# Mutating an antibody Fv against an acyl carrier protein

Target, an acyl carrier protein from Pseudomonadota: MSHDTQDLEQEILDVLFERLSKFPVKSGALTAETSLVADMSLDSVNMMELLMEVEDTFDVSFPLNMMANVDTVQNLADQIKLLVEKKS

Starting Fv, VH and VL: VH: DVQLQESGPSLVKPSQTLSLTCSVTGDSRYLVFVSWIRKFPGNRLEYMGFVTKKNKTGYNPSLKSRISITRDTSKNQYYLDLNSVTTEDTATYYCANENSGYWGQGTLVTVSA VL: DIVLTQSPATLSVTPGNSVSLSCRASQSIGSALHWYQQKSHESPRLLIKYAAIRSSGIPSRFSGSGSGTDFTLSINSVETEDFGMYFCQQLYLDHSTFGGGTKLEIK

In silico complex, binder last:
Amino acid sequence: MSHDTQDLEQEILDVLFERLSKFPVKSGALTAETSLVADMSLDSVNMMELLMEVEDTFDVSFPLNMMANVDTVQNLADQIKLLVEKKS
Amino acid sequence: DVQLQESGPSLVKPSQTLSLTCSVTGDSRYLVFVSWIRKFPGNRLEYMGFVTKKNKTGYNPSLKSRISITRDTSKNQYYLDLNSVTTEDTATYYCANENSGYWGQGTLVTVSA
Amino acid sequence: DIVLTQSPATLSVTPGNSVSLSCRASQSIGSALHWYQQKSHESPRLLIKYAAIRSSGIPSRFSGSGSGTDFTLSINSVETEDFGMYFCQQLYLDHSTFGGGTKLEIK
């Protein structure tokens, strides 16, 4: 059970990277530390599409107010992980 | 951890259908998709296609007329069917999840009269 | 289809030296590129995902760089276990493609 939490984080990151890798990064490489706003060219439509893919993949409902806690890819993954773990 | 294992015939005659199974074991709750990839003699890799756990598929256009990739949710198995094979389909066939880096060990299929 | 062109086709190197392998895409693919190593009779081993993210358990002598159309796999201080085939794969389209490979061999 404890190793499922570590595997879950990596699976979430891989889903996020798969979607984000199709967009340009302003500087540096795409990593978990990449800022979704500052480093990526994501508009509000792209962000909603990303969140919809996450919701469908993991069968969760992502409250938009949780985006206030999100700057980096890792921050978003952490919020998704909390939702998936709470559901189980 | 997730493990993938290919199974099926090692010898198929030309014009027949090649049918392979990928069996998935371990914690596959978050395995989003399975892909089929083959390696020809001479070390050339060819992506064949994928199926997601939501049954979305995508196929290599060169194979689209004769390939089908499906899954059985109750058995945690993924299937490759390749119709009308020729000797040029002789290859080692892999099932994989590229995001996680999980690959089966591969199964050599020879197409020969 | 997105064509990935790997160069050189064969790279001969003395262990201890560093090398760079090239993968060039026929159109921009952002960062949607994986690098694999494959030794004889083994399954491909994922080295680098999404252009620059080292896969779990991969030694730090392997690194990836690039975005758009030009990508590089770098191996610092090549070791004898590093010889084999190296492939790039684009994951930009639902229909993925592989490069033709670079054979890394002992000089």
């Amino acid at each position: 059970m404890s190793h499922d939490t570590q595997d879950l984080e990596q699976e979430i990151l891989d889903v996020l990277f798969e979607r984000l890798s199709k967009f340009p990064v302003k500087s540096g490489a795409l990593t978990a530390e990449t800022s979704l706003v500052a480093d990526m060219s994501l508009d509000s439509v792209n962000m909603m599409e990303l969140l919809m893919e996450v919701e469908d993949t993991f069968d969760v409902s992502f409250p938009l107010n949780m985006m206030a806690n999100v700057d980096t890819v890792q921050n978003l993954a952490d919020q998704i992980k909390l939702l998936v773990e709470k559901k189980s | 951890d997730v493990q993938l294992q290919e199974s099926g015939p090692s010898l198929v005659k030309p014009s027949q259908t090649l049918s392979l199974t990928c069996s998935v074991t371990g914690d596959s709750r978050y395995l989003v998709f399975v892909s089929w990839i083959r390696k020809f003699p001479g070390n050339r890799l060819e992506y064949m296609g994928f199926v997601t756990k939501k049954n979305k598929t995508g196929y290599n256009p060169s194979l689209k007329s004769r390939i089908s990739i499906t899954r059985d949710t109750s058995k945690n198995q993924y299937y490759l069917d390749l119709n009308s094979v020729t000797t040029e389909d002789t290859a080692t066939y892999y099932c994989a999840n590229e995001n996680s880096g999980y690959w089966g060990q591969g199964t050599l299929v020879t197409v020969s009269a | 289809d997105i064509v990935l062109t790997q160069s050189p086709a064969t790279l001969s190197v003395t262990p201890g030296n560093s090398v760079s392998l090239s993968c060039r895409a026929s159109q921009s693919i952002g960062s949607a590129l994986h690098w694999y190593q494959q030794k004889s009779h083994e399954s491909p081993r994922l080295l680098i995902k999404y252009a620059a993210i080292r896969s779990s358990g991969i030694p730090s002598r392997f690194s990836g760089s690039g975005s758009g159309t030009d990508f590089t796999l770098s191996i610092n201080s090549v070791e004898t276990e590093d010889f084999g085939m190296y492939f790039c794969q684009q994951l930009y389209l639902d229909h993925s493609t592989f490069g033709g490979g670079t054979k890394l061999e002992i000089k």

The site runs along a target helix carrying acidic Asp7, Glu11, Asp14 and Glu18, through Phe17, Ser21 and Lys22, into the following loop. Asp56 and Thr57 lie on another helix. Numbering is sequential along each chain, and binder residues are marked VH or VL.

All structures and binding effects here are computed from modelled interfaces, not measured. Each round mutates the working design, the best one so far.

## Round 1: VL Gly30Tyr and Tyr50Asn

VL Gly30, in CDR-L1, grazes target Ser21. VL Tyr50, in CDR-L2, lies against Phe17, Glu18 and Ser21 and hydrogen-bonds to the Asp14 backbone.

The variant is predicted to bind far less strongly and is dropped. It has no reliable modelled placement. Asparagine could hardly cover the same stretch of helix as the ring, but the two mutations are not separated here.

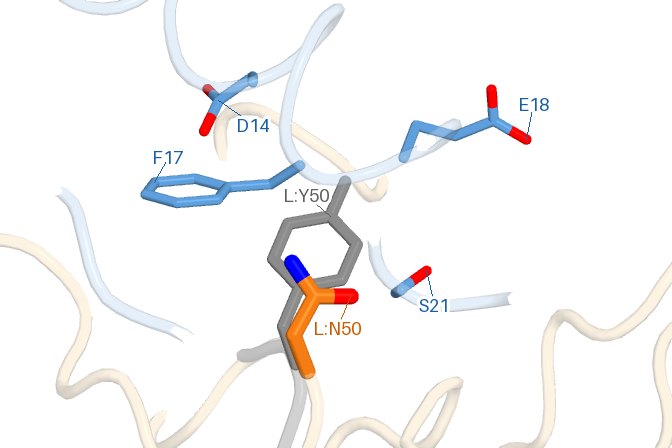
VL Tyr50Asn laid onto the earlier pose near Asp14, Phe17, Glu18 and Ser21, with the old side chain gray, the new one orange and target residues blue. Only one of the repeated predictions is pictured each time, with dashes for its possible hydrogen bonds; the description keeps to bonds found in a majority of the models.

## Round 2: VH Tyr30Leu, VL Ser31Gly and Leu91His

VH Tyr30, in CDR-H1, rests on target Leu8, Glu11 and Val84. VL Ser31 contacts Ser21, including a hydrogen bond between backbones. VL Leu91, in CDR-L3, brushes Glu18 and Lys22.

Under these mutations, predicted binding is worse, and the working design stays. VH Leu30 reaches only Asp7, VL Gly31 keeps just the backbone bond, and VL His91 remains peripheral. VH Arg29 loses its salt bridge to Asp4. New hydrogen bonds form elsewhere, to Glu11 and Glu18, but apparently do not compensate.

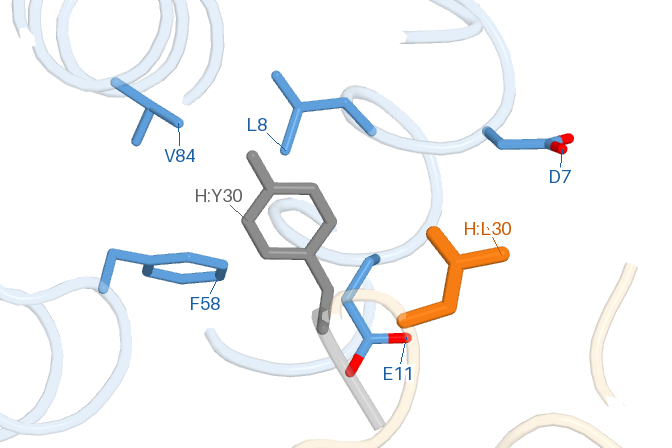
VH Tyr30Leu with target Asp7, Leu8, Glu11, Phe58 and Val84.

## Round 3: VH Tyr102Arg, VL Leu91Ile and Tyr92Ile

VH Tyr102, in CDR-H3, skims target Glu11, and VL Leu91 skims Glu18 and Lys22. VL Tyr92 lies against Lys22 and hydrogen-bonds to it through its own backbone.

The variant's predicted engagement with the target fades sharply, so it is discarded. Its position on the target is uncertain. Adjacent beta-branched residues might distort CDR-L3 while removing the ring beside Lys22, though the VH mutation could also contribute.

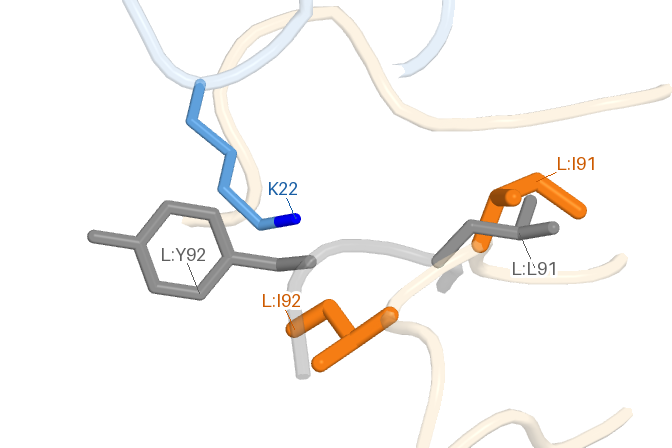
VL Tyr92Ile and Leu91Ile with target Lys22.

## Round 4: VL Ser31Tyr, Ala32His and Tyr92Asp

VL Ser31 and Ala32, small CDR-L1 residues, both sit against target Ser21. VL Tyr92 contacts Lys22.

With these mutations, the binder's modelled hold loosens greatly, and none is kept. No dependable complex emerges. Aspartate could in principle pair with Lys22, but rings at VL 31 and 32 may crowd a spot where the backbones meet.

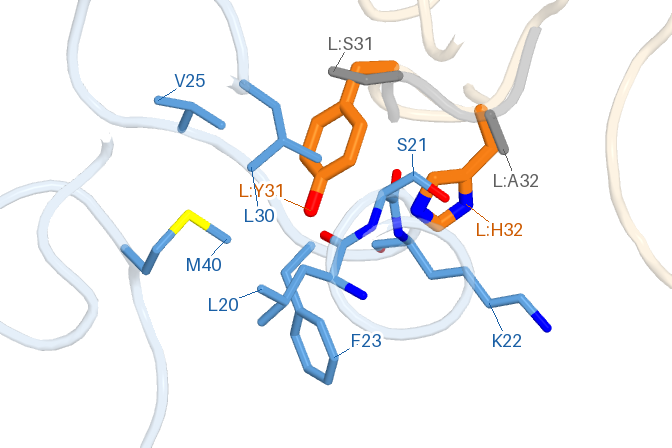
VL Ala32His and Ser31Tyr laid onto the earlier pose near target Leu20, Ser21, Lys22 and Phe23.

## Round 5: VH Tyr30Asn and VL Ala32Arg

VH Tyr30 covers target Leu8, Glu11 and Val84, while VL Ala32 touches Ser21.

Bottom line on this pair: much poorer predicted binding, and the working design stands. The docking is unresolved. Either mutation could be responsible, since asparagine offers little to a partly hydrophobic patch and arginine needs far more room than alanine.

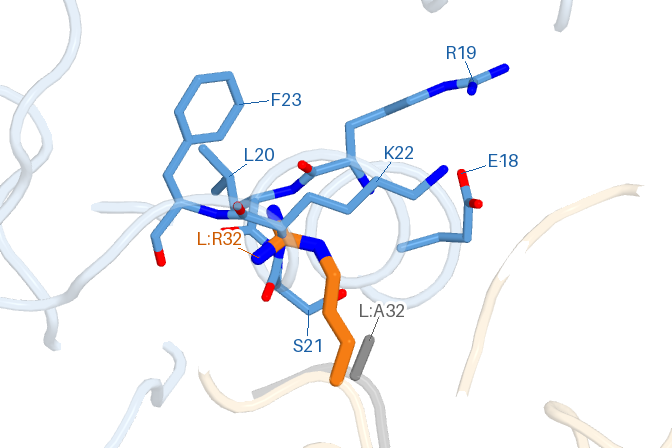
VL Ala32Arg laid onto the earlier pose near target Glu18, Ser21 and Lys22.

## Round 6: VH Asn99Leu

VH Asn99, in CDR-H3, sits against target Asp14.

The Asn99Leu variant is predicted to bind the target far worse and is set aside. It finds no trustworthy placement. Leucine resembles asparagine in size but has no side-chain hydrogen-bonding groups, so it probably makes a poor neighbour for the carboxylate.

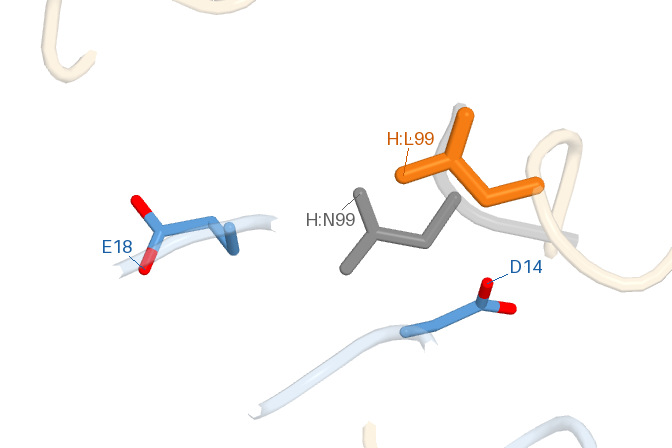
VH Asn99Leu with target Asp14 and Glu18.

## Round 7: VH Val32Leu and Ser100Arg

VH Val32, in CDR-H1, contacts target Thr57. VH Ser100, in CDR-H3, only just reaches Glu11 and Asp14.

The variant is predicted to bind more strongly and becomes the working design. VH Leu32 still contacts Thr57, while VH Arg100 lies along Gln10 and forms a salt bridge with Glu11. A long, positive side chain on this acidic helix is a plausible explanation, but leucine's share is unknown.

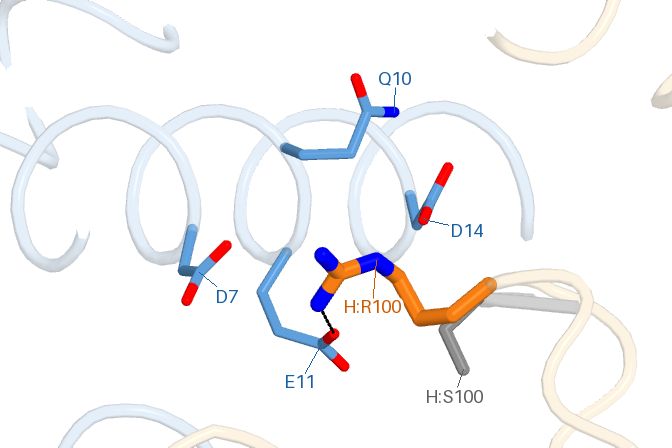
VH Ser100Arg with target Asp7, Gln10, Glu11 and Asp14.

## Round 8: VH Arg100His

VH Arg100 contacts target Gln10 and pairs with Glu11.

Under Arg100His, computed binding is worse, so arginine stays. Histidine touches and hydrogen-bonds to Glu11, but the salt bridge and Gln10 contact are gone. It is shorter and mostly neutral, suggesting that reach and charge matter here.

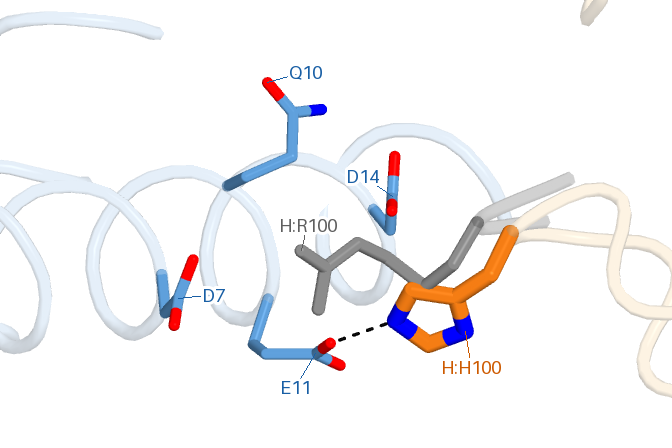
VH Arg100His with target Asp7, Gln10, Glu11 and Asp14.

## Round 9: VL Lys49Arg

VL Lys49, a framework residue just before CDR-L2, forms a salt bridge with target Asp14.

The Lys49Arg variant's predicted engagement fades, and lysine is retained. Arginine keeps the bridge, but VH Arg100 loses contact with Gln10. The broader guanidinium group may disturb that nearby arginine, so conserving charge does not seem sufficient.

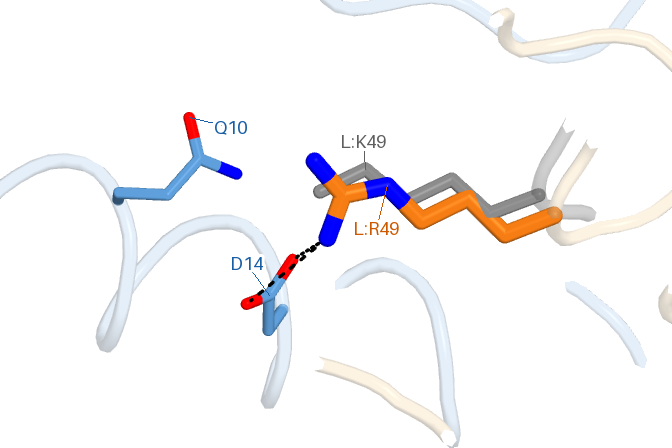
VL Lys49Arg with target Gln10 and Asp14.

## Round 10: VH Arg29His and VL Tyr92Trp

VH Arg29, in CDR-H1, forms a salt bridge with target Asp4. VL Tyr92 contacts Lys22 and makes its backbone hydrogen bond there.

With this pair, the predicted hold loosens markedly, and both are dropped. VL Trp92 preserves the Lys22 interactions, whereas VH His29 makes no lasting target contact. The missing salt bridge is the visible difference, though a cost from the larger ring cannot be excluded.

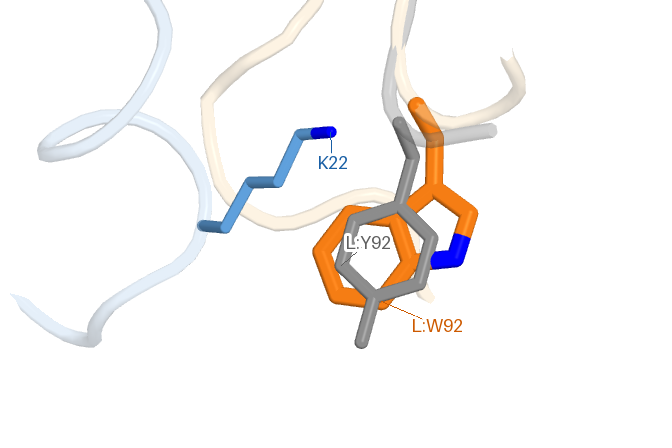
VL Tyr92Trp with target Lys22.

## Round 11: VL Ser31Arg

VL Ser31 nestles against target Ser21, backbone bonded to backbone.

Bottom line on Ser31Arg: far poorer modelled binding, so serine stays. The complex cannot be placed reliably. Arginine may be too large for this close approach. That fits round 4, which put tyrosine here, and round 2, where glycine preserved the backbone bond.

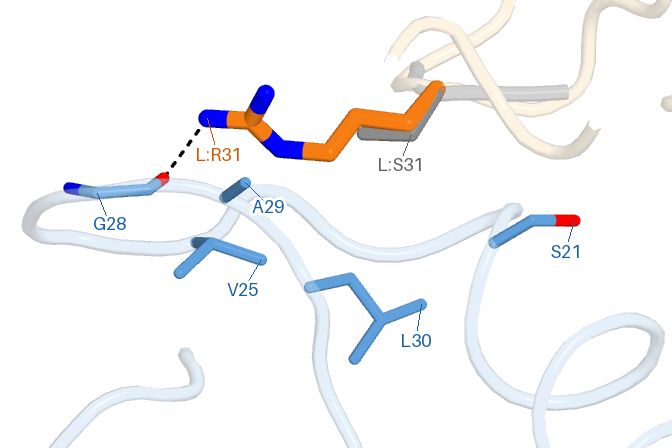
VL Ser31Arg with target Ser21, Val25, Gly28, Ala29 and Leu30.

## Round 12: VL Tyr92Arg

VL Tyr92 rests on target Lys22 and hydrogen-bonds to it through the backbone.

The Tyr92Arg variant is expected to bind the target much worse and is not kept. Arginine still touches Lys22 but loses the hydrogen bond, while VH Arg100 gains one to the Asp7 backbone. Replacing a neutral ring with a positive charge beside lysine probably introduces repulsion.

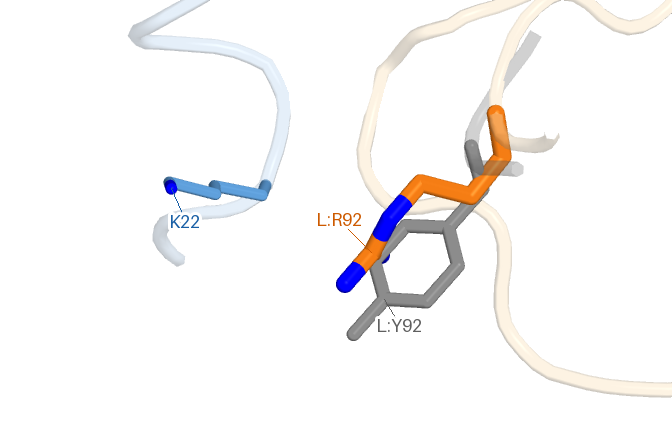
VL Tyr92Arg with target Lys22.

## Round 13: VH Arg29Leu, Asn99Lys and VL Lys49Thr

VH Arg29 pairs with target Asp4, and VL Lys49 with Asp14. VH Asn99 now only grazes Asp14.

The variant is predicted to bind far less strongly, leaving the working design unchanged. No credible arrangement emerges. Leucine and threonine cannot form the original salt bridges, and lysine at VH 99 apparently cannot make up for them. The individual effects remain unknown.

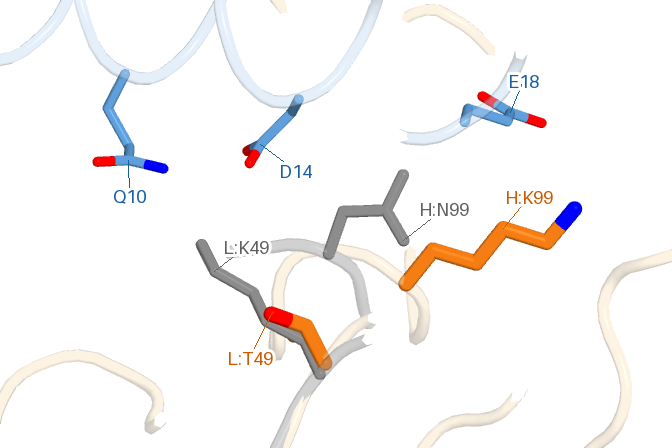
VH Asn99Lys and VL Lys49Thr with target Gln10, Asp14 and Glu18.

## Round 14: VH Tyr30Leu and VL Ile53Val

VH Tyr30 lies on target Leu8 and Glu11. VL Ile53, in CDR-L2, contacts Phe17 and Thr31.

Under these mutations, predicted binding is much worse, and neither is carried forward. The binding geometry is uncertain. Both side chains shrink, which could weaken packing at separate parts of the site. Every variant replacing VH Tyr30 has fared worse, although each carried other mutations.

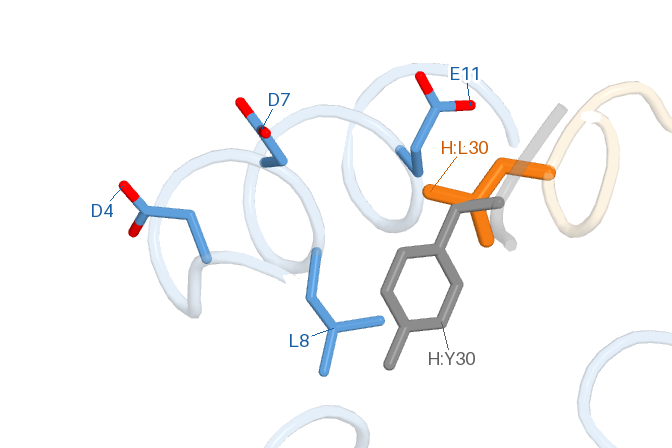
VH Tyr30Leu with target Asp4, Asp7, Leu8 and Glu11.

## Round 15: VL Gly30Tyr

VL Gly30 has no side chain and makes only glancing contact with target Ser21.

The Gly30Tyr variant's predicted engagement intensifies, making it the working design. The ring settles against Lys22, Phe23 and Pro24, and VL Ser31 gains contact with target Leu30. Tyrosine probably covers previously unused surface where the helix turns into the loop. This points to VL Tyr50Asn as the problem in round 1, although the VH background has since changed.

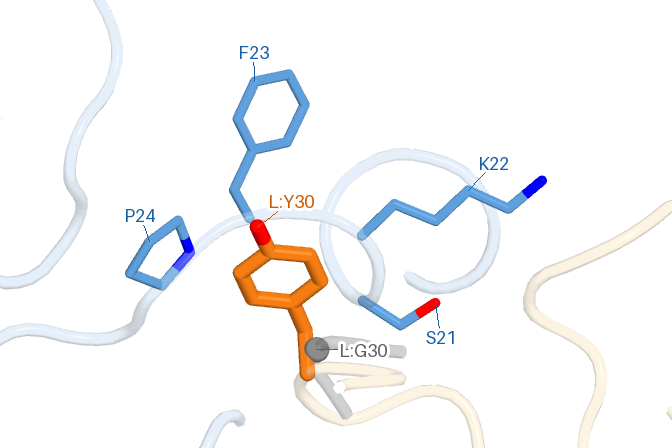
VL Gly30Tyr with target Ser21, Lys22, Phe23 and Pro24.

## Round 16: VH Asn99Gln, VL Ile29Val and Leu91Thr

All three positions touch the target lightly: VH Asn99 at Asp14 and Glu18, VL Ile29 at Ser21, and VL Leu91 at Lys22.

With these mutations, the modelled hold tightens, and all are kept. VH Gln99 brushes Glu18, while VL Val29 and Thr91 keep their predecessors' faint contacts. VH Arg100 gains contact with Asp14, and VL Tyr92 loses its backbone bond to Lys22. These contacts do not clearly explain the gain, and no single mutation can be credited.

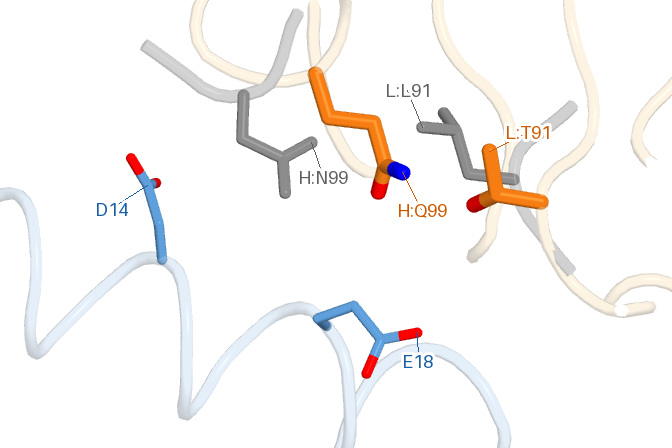
VH Asn99Gln and VL Leu91Thr with target Asp14 and Glu18.

## The final design

The round 16 design is the best overall, with a confidently modelled interface and far better predicted binding than the start. It carries VH Val32Leu, Asn99Gln and Ser100Arg, plus VL Ile29Val, Gly30Tyr and Leu91Thr.

Final sequence: VH: DVQLQESGPSLVKPSQTLSLTCSVTGDSRYLLFVSWIRKFPGNRLEYMGFVTKKNKTGYNPSLKSRISITRDTSKNQYYLDLNSVTTEDTATYYCANEQRGYWGQGTLVTVSA VL: DIVLTQSPATLSVTPGNSVSLSCRASQSVYSALHWYQQKSHESPRLLIKYAAIRSSGIPSRFSGSGSGTDFTLSINSVETEDFGMYFCQQTYLDHSTFGGGTKLEIK

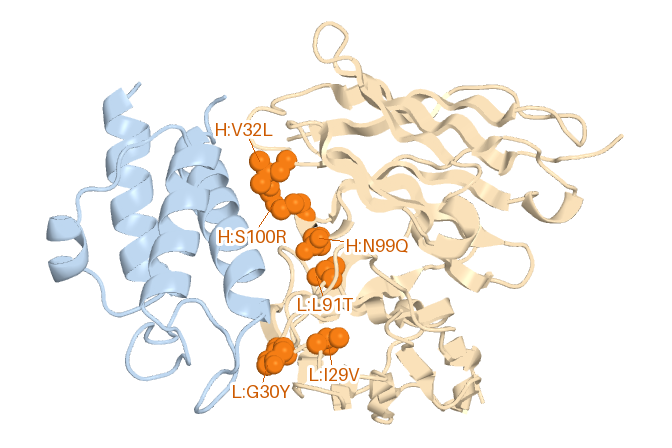
The whole final complex, with the target pale blue, the binder pale orange and side chains that differ from the start as orange spheres.

## What this target wants

Along the acidic helix, the predictions favor specific positive side chains: arginine at VH 100 for Glu11 and lysine at VL 49 for Asp14. Nearby VH 99 appears to suit a polar amide. Toward the other helix, VH Lys54 pairs with Asp56 and VH Leu32 contacts Thr57.

Tyrosines supply much of the modelled packing: VL 30 against Lys22, Phe23 and Pro24; VL 50 against Phe17, Glu18 and Ser21; VL 92 against Lys22; and VH 30 against Leu8, Glu11 and Phe58. VL Ile53 adds hydrophobic contact with Phe17, Leu30 and Thr31. Small residues at VL 31 and 32 let both backbones hydrogen-bond to Ser21.

The predictions disfavor bulk at VL 31, leucine at VH 99, histidine at VH 100, and arginine at VL 49 or 92. Less certainly, because the mutations came in groups, they disfavor enlarging VL Ala32, shrinking VH Tyr30, VL Tyr50 or VL Ile53, and replacing VH Arg29.